The target was the periplasmic mercury ion-binding protein, a small bacterial protein that captures mercuric ions; the sequence used may be only one domain of it. The binder was a nanobody of 126 residues, numbered here straight along the chain. Every structure, gain and loss below is a computer model's prediction; none of it was measured.

Target sequence: MSHEKTVLRWASVLSLLTAPTWASIQTVMLSVSSMNCPVCPITVKKALNKVPGVSKTNMNFEKRQAIVTFDDAKTSVDALTRATRDAGYPSVLAGSRNE

Starting nanobody: QVQLQESGGGLVMTGGSLRLSCAVSGRSVDDIPVAWFRQAPGKEREFVSGMNRRVGLTYSADSVKDRFTISRDKTKNTVYLQMNSLKPEDTAVYYCAADTKAKYYINLNADKYDYWGQGTQVTVSS

Co-folded model of the target and the binder:
């Protein structure tokens, strides 16, 4: 009984250490050039606010921009741009160009 | 690698203004996100205002967004925090920090910043 052959199958280490402590709250700018009407920002803001993990959305209609604060453990920029596209307002992650 | 040094703190009356400077060495201010944090006695360090690389985005906490403006001067390789209409609750040690891993976003979490200045005291009296 002392010859245990079971050791060959215990390699299944259940590392259940989920470490959400590395989540980061981030703010990004989306360019939403298709917002061409004064009420368009309302629709875009509502679409972004529905994404789980978004905590704040600020719209700038004059610059056709959305500034979105979100938890990167719950969502991503891809989810944000998908939400605006599905609402009828395709967007892209705005780069570093600013005067 | 990256060194940050704050200056410009001091004592100011309520309603007054100060401009903090964060001198950056080792990297261009155009190429790294820099943010200001503050820590009041007995409180955790909190985000104040940040800037992503290449000056595409600035973002400030709601408590200061109409009073504080972040900017930079590439010639002096320095980031500034212009603080107007100061209130006693703005009293804190102010830190600048750099997030060398970020590209297009501003991190609001202090633990994501890998380089820190030593801080400058701002005291706002009644």
């Amino acid at each position: 009984m002392s010859h245990e052959k079971t050791v060959l199958r215990w390699a299944s280490v259940l590392s259940l250490l989920t470490a959400p402590t590395w989540a980061s709250i981030q703010t990004v700018m989306l360019s939403v050039s298709s917002m061409n009407c004064p009420v368009c920002p309302i629709t875009v803001k509502k679409a972004l606010n529905k994404v789980p993990g978004v905590s704040k959305t600020n719209m700038n209609f004059e610059k056709r921009q959305a500034i979105v604060t979100f938890d990167d453990a719950k969502t991503s920029v891809d989810a944000l741009t998908r939400a605006t596209r599905d609402a009828g307002y395709p967007s892209v992650l705005a780069g570093s160009r600013n005067e | 690698q990256v060194q940050l040094q704050e200056s410009g703190g001091g004592l100011v009356m309520t309603g007054g203004s100060l401009r903090l400077s964060c001198a950056v060495s080792g990297r261009s201010v155009d190429d790294i996100p820099v943010a200001w944090f503050r820590q009041a006695p007995g409180k955790e360090r909190e985000f104040v205002s940040g800037m992503n690389r290449r000056v595409g985005l600035t973002y400030s906490a709601d408590s200061v967004k109409d009073r504080f403006t972040i900017s930079r001067d590439k010639t002096k390789n320095t980031v500034y925090l212009q603080m107007n209409s100061l209130k006693p609750e703005d009293t804190a040690v102010y830190y600048c920090a750099a997030d060398t891993k970020a590209k297009y976003y501003i991190n609001l979490n202090a633990d994501k910043y890998d380089y820190w200045g030593q801080g400058t005291q701002v005291t706002v009296s009644s």

The site on the target joined strand residues (I25 to M29, K56, N58, I67 and T69) to loop residues (S24 and L93 to S96). It offered greasy side chains such as I25, V28, M29 and I67, polar ones such as Q26 and T27, and the positive charge of K56.

In the starting model, the nanobody's CDR2 placed L57 against the target's V28, M29 and I67, and Y59 against T27 with a hydrogen bond to K56. In the framework, D62 formed a salt bridge with K56, while K65 brought a like charge close to it. CDR3 ran beside the target's I25 to T27: I106 and L108 made backbone-to-backbone hydrogen bonds with T27 and I25, Y104 touched L93, Y105 lay on Q26, and N107 hydrogen-bonded to S24. Each mutant was made from the best design so far, and took its place only if predicted to be better.

## Mutant 1: N109G

This CDR3 replacement brought a predicted gain, and the mutant became the best design so far. N109 had rested on the target's S24 and I25, with a hydrogen bond to the backbone of I25; G109 only grazed W22 and I25. The binder's K112 also lost its hydrogen bond to the backbone of W22, but Y59 gained one to T69 and N107 one to Q26. A smaller residue at 109 may have let its neighbours settle better.

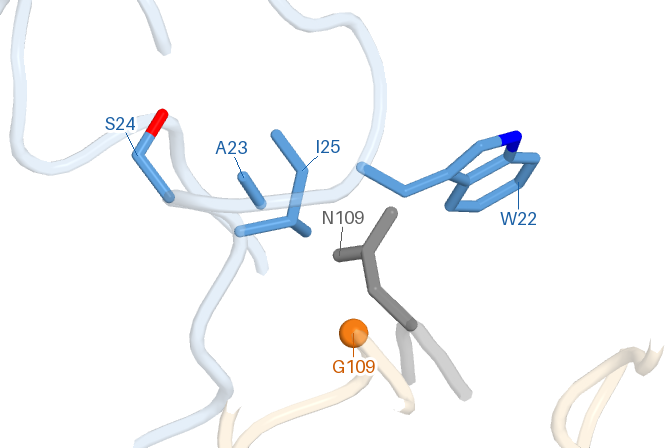
Close-up of N109G with the target's W22, A23, S24 and I25; the old side chain is gray, the new one orange and the target's residues blue. These views use one predicted model apiece and draw its polar contacts as dashes; a bond that most other predictions lack is treated as absent in the text.

## Mutant 2: Y104F

Replacing this CDR3 tyrosine with phenylalanine gave a predicted loss, so G109 stayed in the best design so far and Y104 was kept. Y104 had lain against the target's L93 and G95. For F104 the model gave no placement it could trust. The two side chains differ only by a hydroxyl, and no hydrogen bond from Y104 had been seen in this design, so the contacts did not explain the loss.

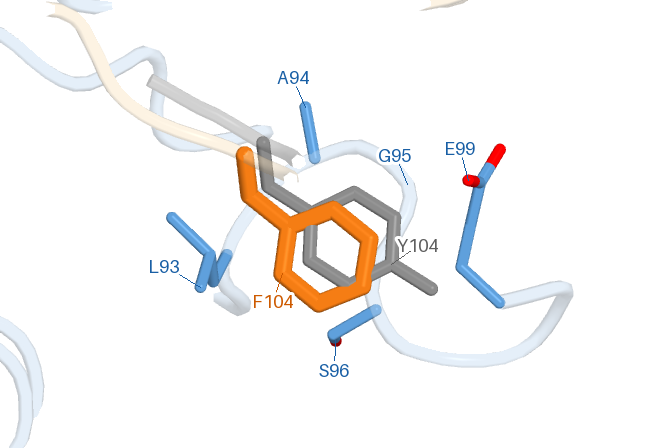
Close-up of Y104F with the target's L93, A94, G95, S96 and E99.

## Mutant 3: T58S, I106P and G109N

Together, these replacements were predicted to be very harmful, and the best design so far was unchanged. T58, in CDR2, had no steady contact with the target. In CDR3, I106 had held T27 through a backbone-to-backbone hydrogen bond, and G109 had only grazed W22 and I25; G109N restored the starting residue. None of the new residues was placed reliably. Proline restricts the backbone, which may have disturbed the strand-like pairing at 106, but the trial could not separate the three.

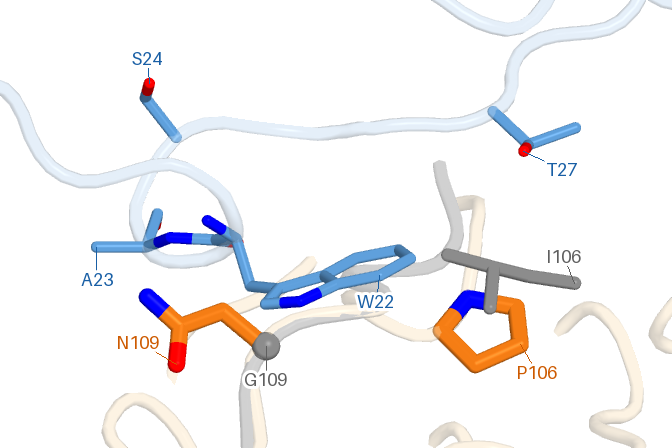
Close-up of I106P and G109N, the variant laid onto the earlier design's pose, with the target's W22, A23, S24 and T27.

## Mutant 4: L108H

Histidine at this CDR3 position was predicted to be helpful, and the mutant became the best design so far. L108 had packed on the target's I25 and shared a backbone-to-backbone hydrogen bond with it. H108 kept both contacts, reached Q26 as well, and added a hydrogen bond to T27. A side chain both aromatic and polar probably suited this spot, where a greasy residue sits beside polar ones.

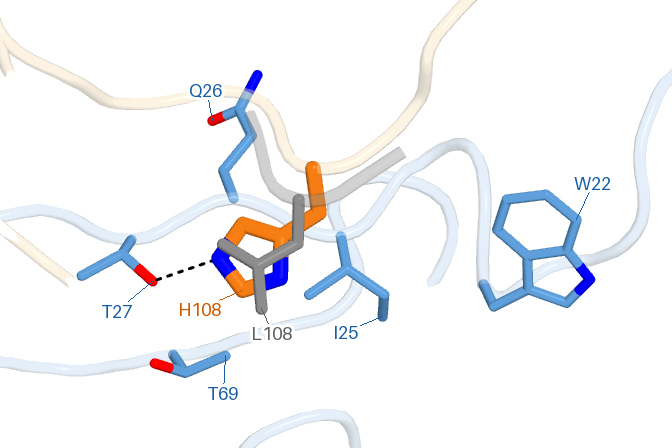
Close-up of L108H with the target's W22, I25, Q26, T27 and T69.

## Mutant 5: V29I, T58R and Y105N

This trio produced a predicted gain, and all three replacements were carried forward in the best design so far. Position 29 in CDR1 and position 58 in CDR2 had no steady target contact before or after. In CDR3, Y105 had rested on the target's Q26; N105 still did, and hydrogen-bonded to it too, while N107 lost its own hydrogen bond to Q26. The visible change was therefore at 105, where a polar side chain may pair well with glutamine, but the gain cannot be assigned to any one replacement.

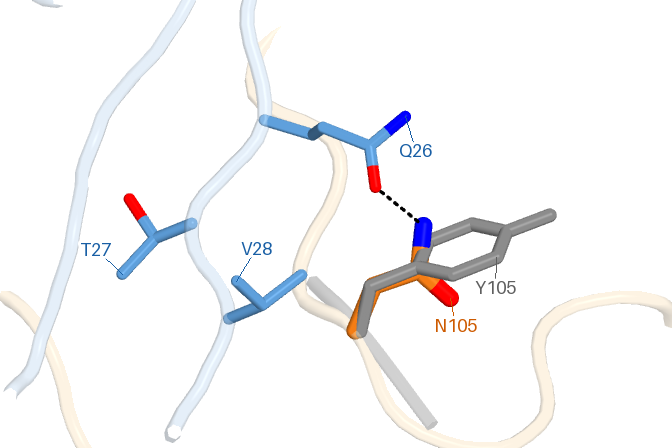
Close-up of Y105N with the target's Q26, T27 and V28.

## Mutant 6: R53S

A large predicted loss followed from this single CDR2 replacement, and R53 was kept. R53 had made no steady contact with the target, and S53 could not be placed with confidence. The swap removed a long, positively charged side chain, but nothing in the contacts showed why that should matter so much.

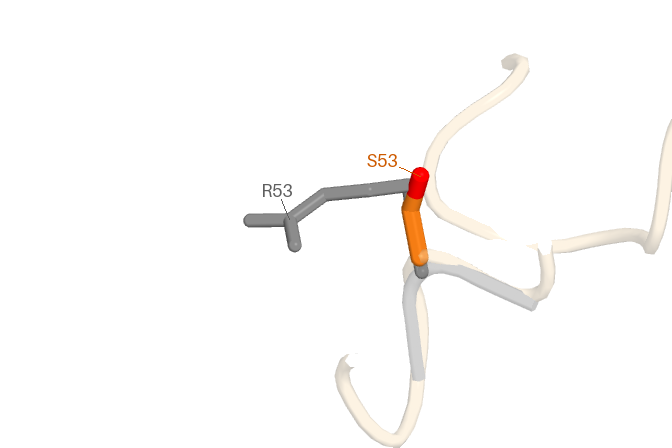
Close-up of R53S, the variant laid onto the earlier design's pose, with no target residue close enough to be drawn.

## Mutant 7: V55F, I106Y and G109M

The three replacements together were predicted to be very harmful, leaving the best design so far as it was. V55, in CDR2, had lain against the target's A94. In CDR3, I106 had its backbone hydrogen bond with T27, and G109 was only grazing I25. The model was unsure where any of the new side chains went. All three were larger than what they replaced, so crowding is a fair guess, though the trial did not show where.

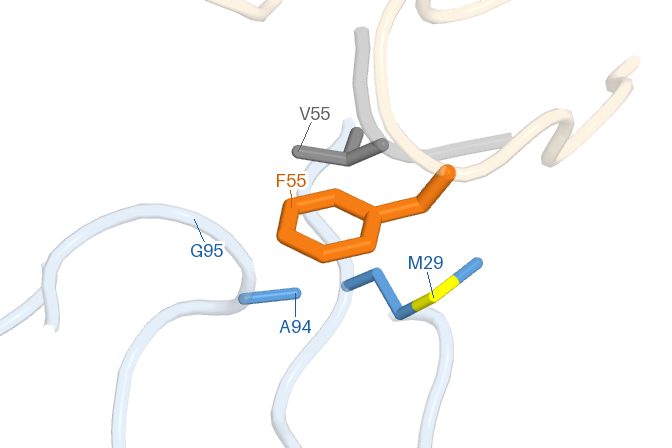
Close-up of V55F, the variant laid onto the earlier design's pose, with the target's M29, A94 and G95.

## Mutant 8: L57Y

Tyrosine at this CDR2 position was predicted to be very harmful, and L57 stayed. Leucine had covered the target's T27, V28, M29 and I67; Y57 kept only V28 and M29. In CDR3, Y104 also lost a hydrogen bond to the backbone of G95. The compact, greasy leucine probably matched this patch better than a bulkier ring carrying a hydroxyl.

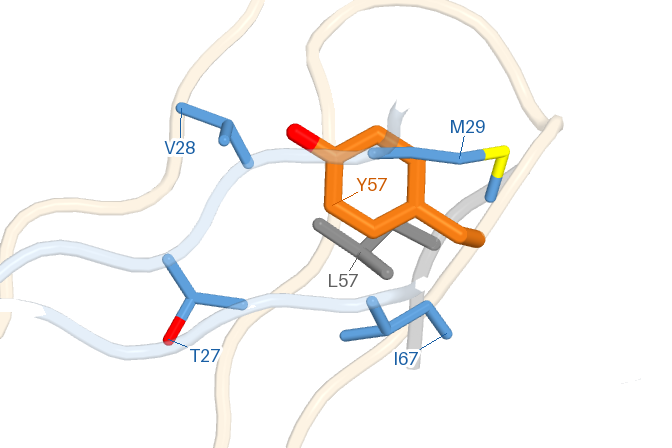
Close-up of L57Y with the target's T27, V28, M29 and I67.

## Mutant 9: Y59K

With lysine here in CDR2, the model predicted a large loss, and Y59 was retained. Y59 had rested on the target's T27 and K56 and hydrogen-bonded to T69. K59 held no steady contact, and the whole binder moved to a different pose. L57 lost its contact with T27, and D62 lost its salt bridge with K56. Lysine gives up the aromatic ring and brings a positive charge to a spot beside the target's own lysine, a likely reason for the loss.

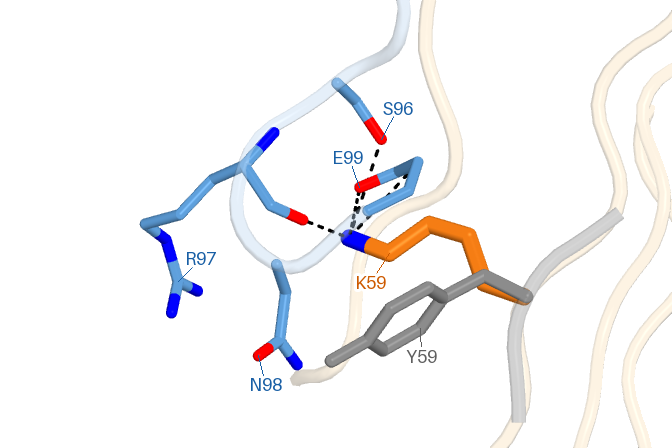
Close-up of Y59K, the old binder laid onto the new pose, with the target's S96, R97, N98 and E99.

## Mutant 10: H108N

Asparagine in place of the CDR3 histidine gave a large predicted loss, so H108 remained. H108 had packed on the target's I25 and Q26, hydrogen-bonded to T27, and paired backbone to backbone with I25. N108 had no trustworthy placement. Asparagine is polar but smaller and not aromatic, so polarity alone was probably not enough here.

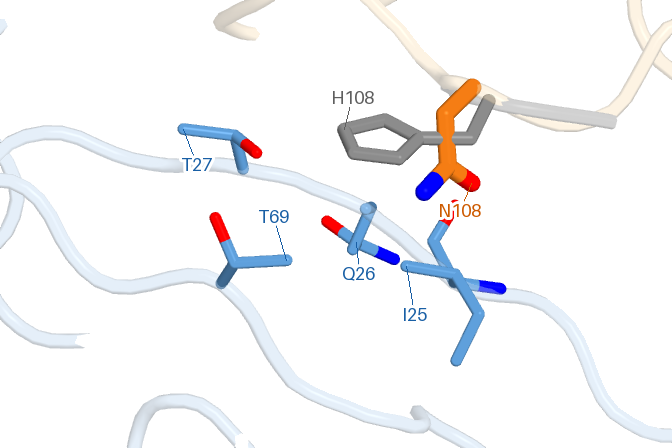
Close-up of H108N, the variant laid onto the earlier design's pose, with the target's I25, Q26, T27 and T69.

## Mutant 11: Y104F

The replacement seen in mutant 2 was now made in a background carrying H108, N105, I29 and R58. It was predicted to be very harmful, and Y104 stayed. In this design Y104 lay against the target's L93, G95 and S96, and its side chain hydrogen-bonded to the backbone of G95. F104 was not placed with confidence. Phenylalanine has no hydroxyl and cannot make that bond, which may be why the predicted loss was larger this time.

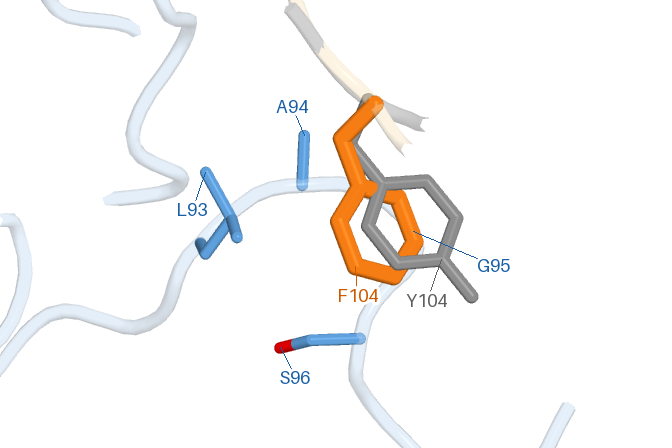
Close-up of Y104F, the variant laid onto the earlier design's pose, with the target's L93, A94, G95 and S96.

## Mutant 12: N105V

Valine at this CDR3 position was predicted to be harmless, with no real change either way, and the best design so far kept N105. N105 had packed on the target's Q26 and hydrogen-bonded to it. V105 still lay on Q26 and reached V28, while the neighbouring N107 took up a hydrogen bond to Q26. The new greasy contact and the neighbour's bond may have made up for the one lost.

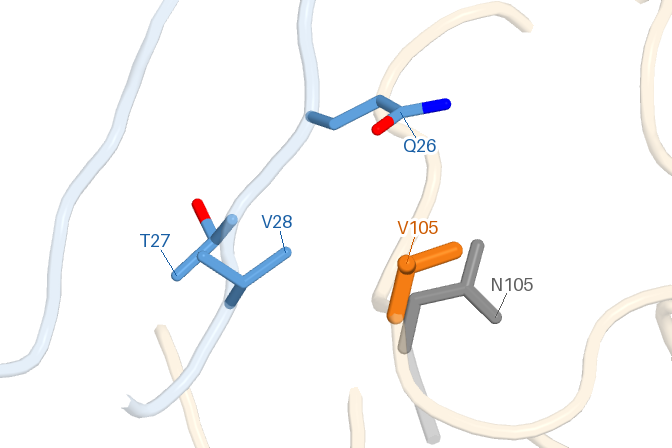
Close-up of N105V with the target's Q26, T27 and V28.

## Mutant 13: V55T, Y104K and N107R

As a set, these were predicted to be very harmful, and none was carried forward. In CDR2, V55 had touched the target's A94. In CDR3, Y104 had covered L93, G95 and S96 and bonded to the backbone of G95, while N107 only grazed I25 and Q26. No replacement was placed reliably. Y104K removed an aromatic ring from a busy contact, a plausible cause, but the shares of the other two remain unknown.

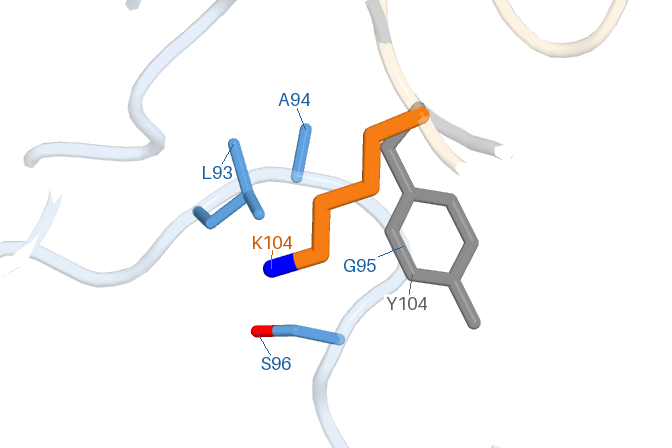
Close-up of Y104K, the variant laid onto the earlier design's pose, with the target's L93, A94, G95 and S96.

## Mutant 14: G56A, I106Q and H108G

This combination met a large predicted loss, and the best design so far stood. G56, in CDR2, had made only slight contact with the target's M29. In CDR3, I106 had its backbone pairing with T27, and H108 its contacts with I25, Q26 and T27. The model could not position the new residues with confidence. Glycine at 108 has no side chain to replace histidine's contacts, which probably hurt, but the trial did not isolate it.

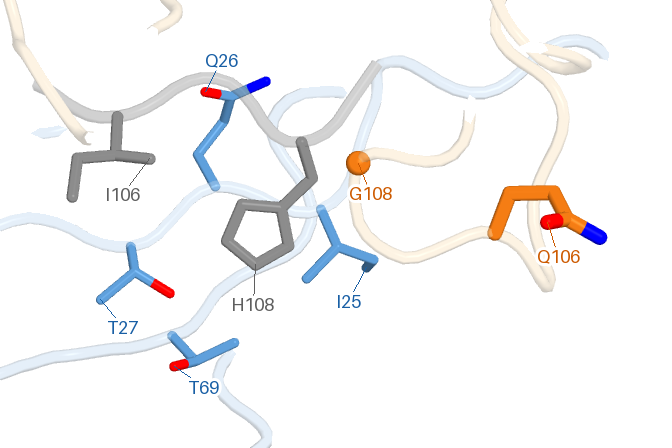
Close-up of H108G and I106Q with the target's I25, Q26, T27 and T69.

## Mutant 15: G56T

On its own, threonine at this CDR2 position was predicted to be very harmful, and G56 was kept. T56 touched the target's M29 as lightly as G56 had. Nearby, Y59 exchanged its packing on the target's K56 for a hydrogen bond to it. Such small changes did not account for so large a loss; position 56 may simply have little room for a side chain.

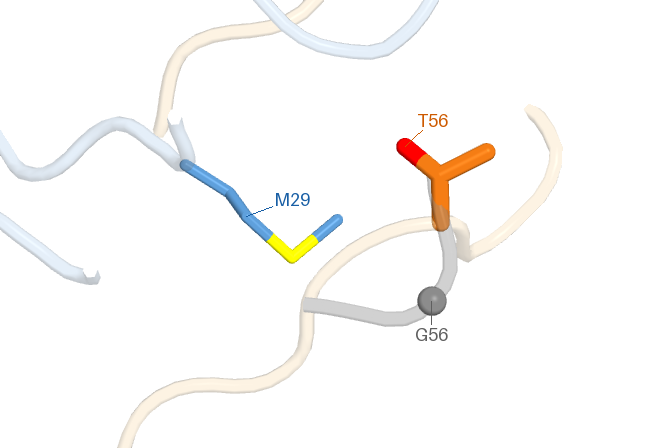
Close-up of G56T with the target's M29.

## Mutant 16: G56K

Lysine at the same CDR2 position also brought a large predicted loss, and the glycine stayed. The light touch on the target's M29 disappeared, and the binder shifted to another pose. Y59 no longer packed on the target's K56, and Y104 lost its hydrogen bond to the backbone of G95. A long side chain where there had been none is the likeliest reason.

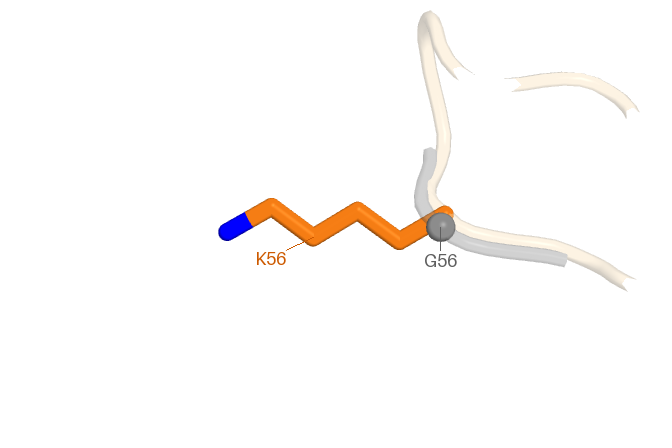
Close-up of G56K, the old binder laid onto the new pose, with no target residue close enough to be drawn.

## Mutant 17: Y59G, Y104L and N107F

The model predicted a large loss for these three together, and the best design so far was unchanged. In CDR2, Y59 had packed on the target's T27 and K56 and bonded to T69. In CDR3, Y104 had held L93, G95 and S96, and N107 had brushed I25 and Q26. None of the new residues had a dependable position. Two tyrosines with many contacts were lost at once, which probably mattered, though their shares could not be separated.

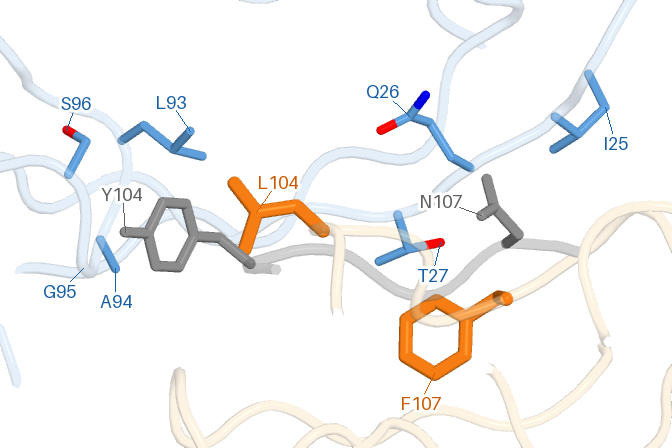
Close-up of Y104L and N107F, the variant laid onto the earlier design's pose, with the target's I25, Q26, T27, L93, A94, G95 and S96.

## Mutant 18: L57Y, N105E and N107M

These replacements were jointly predicted to be very harmful, and none was kept. In CDR2, Y57 rested on the target's M29 and I67 but missed T27 and V28, which L57 had covered. In CDR3, E105 gave up N105's contacts with Q26 for a faint touch on G95, while M107 packed on Q26. Y59 also lost its packing on K56. L57Y had been very harmful alone in mutant 8, so it may explain much of this loss; the other two were not isolated.

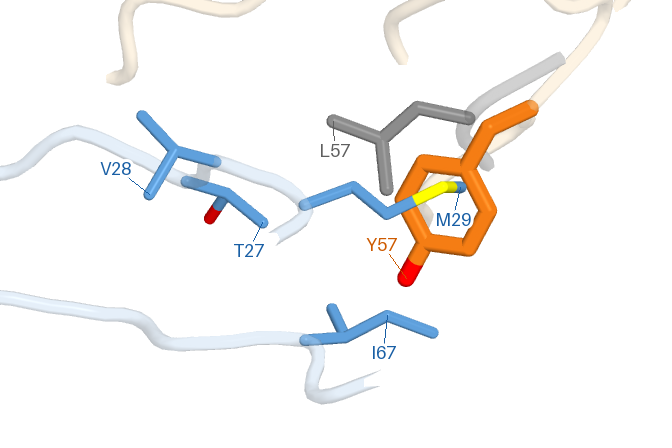
Close-up of L57Y with the target's T27, V28, M29 and I67.

## Mutant 19: H108L

Putting the starting leucine back at this CDR3 position gave a large predicted loss, and H108 stayed. Histidine's contacts were those described for mutant 10; L108 had no confident placement. Leucine cannot make the side-chain hydrogen bond to T27, which may be part of the reason. The contacts did not show why this loss was larger than the gain from L108H in mutant 4, though the background had changed since then.

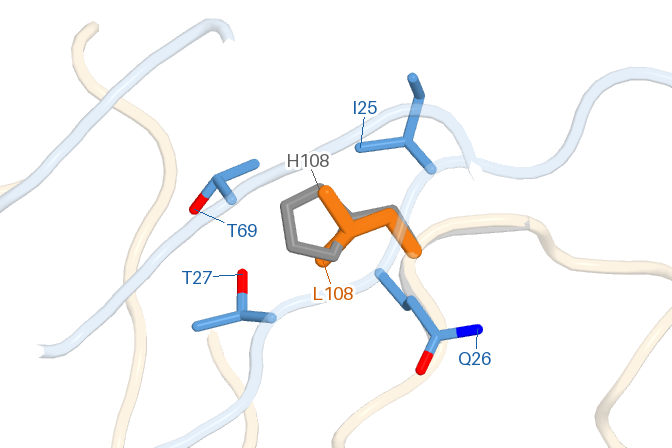
Close-up of H108L, the variant laid onto the earlier design's pose, with the target's I25, Q26, T27 and T69.

## The overall best design

The best design overall was the one reached with mutant 5, carrying V29I, T58R, Y105N, L108H and N109G. It showed a large predicted gain over the start, with a confidently modelled interface.

Final nanobody: QVQLQESGGGLVMTGGSLRLSCAVSGRSIDDIPVAWFRQAPGKEREFVSGMNRRVGLRYSADSVKDRFTISRDKTKNTVYLQMNSLKPEDTAVYYCAADTKAKYNINHGADKYDYWGQGTQVTVSS

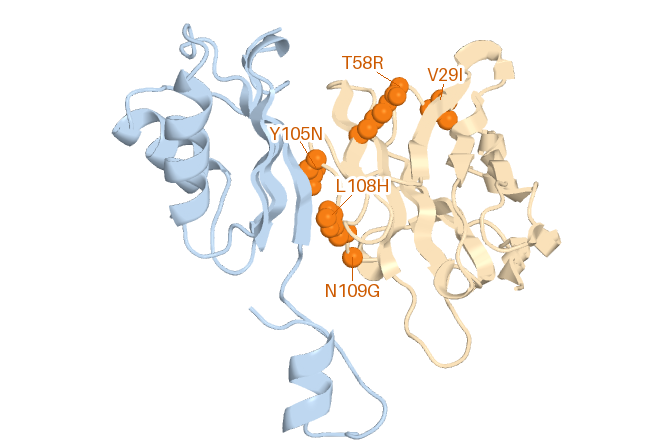
The whole final complex, with the target pale blue, the binder pale orange, and the side chains that differ from the start shown as orange spheres.

## What this target wants from a binder

The predictions favor a compact, greasy side chain at 57, where leucine covers the target's T27, V28, M29 and I67 and tyrosine did far worse. They favor tyrosine at 59, against T27, K56 and T69; lysine there, beside the target's own K56, is best avoided. D62 forms a salt bridge with K56, which makes a negative charge sensible there, though no replacement tested it.

In CDR3, tyrosine is favored at 104, where both the ring and the hydroxyl seem useful beside L93 to S96: phenylalanine lost each time it was tried. Histidine is favored at 108, against I25, Q26 and T27, since asparagine and leucine each fell well short. Position 105 is more forgiving, with asparagine and valine predicted to be about equal on Q26. At 109, glycine was better than asparagine.

Two CDR2 positions deserve care despite offering little contact. Glycine at 56 should stay, as threonine and lysine were each very harmful alone. Arginine at 53 should stay too, though its role is unexplained. Changes at 55, 106 and 107 were tried only in combinations that did badly, so the predictions support caution there but no firm rule.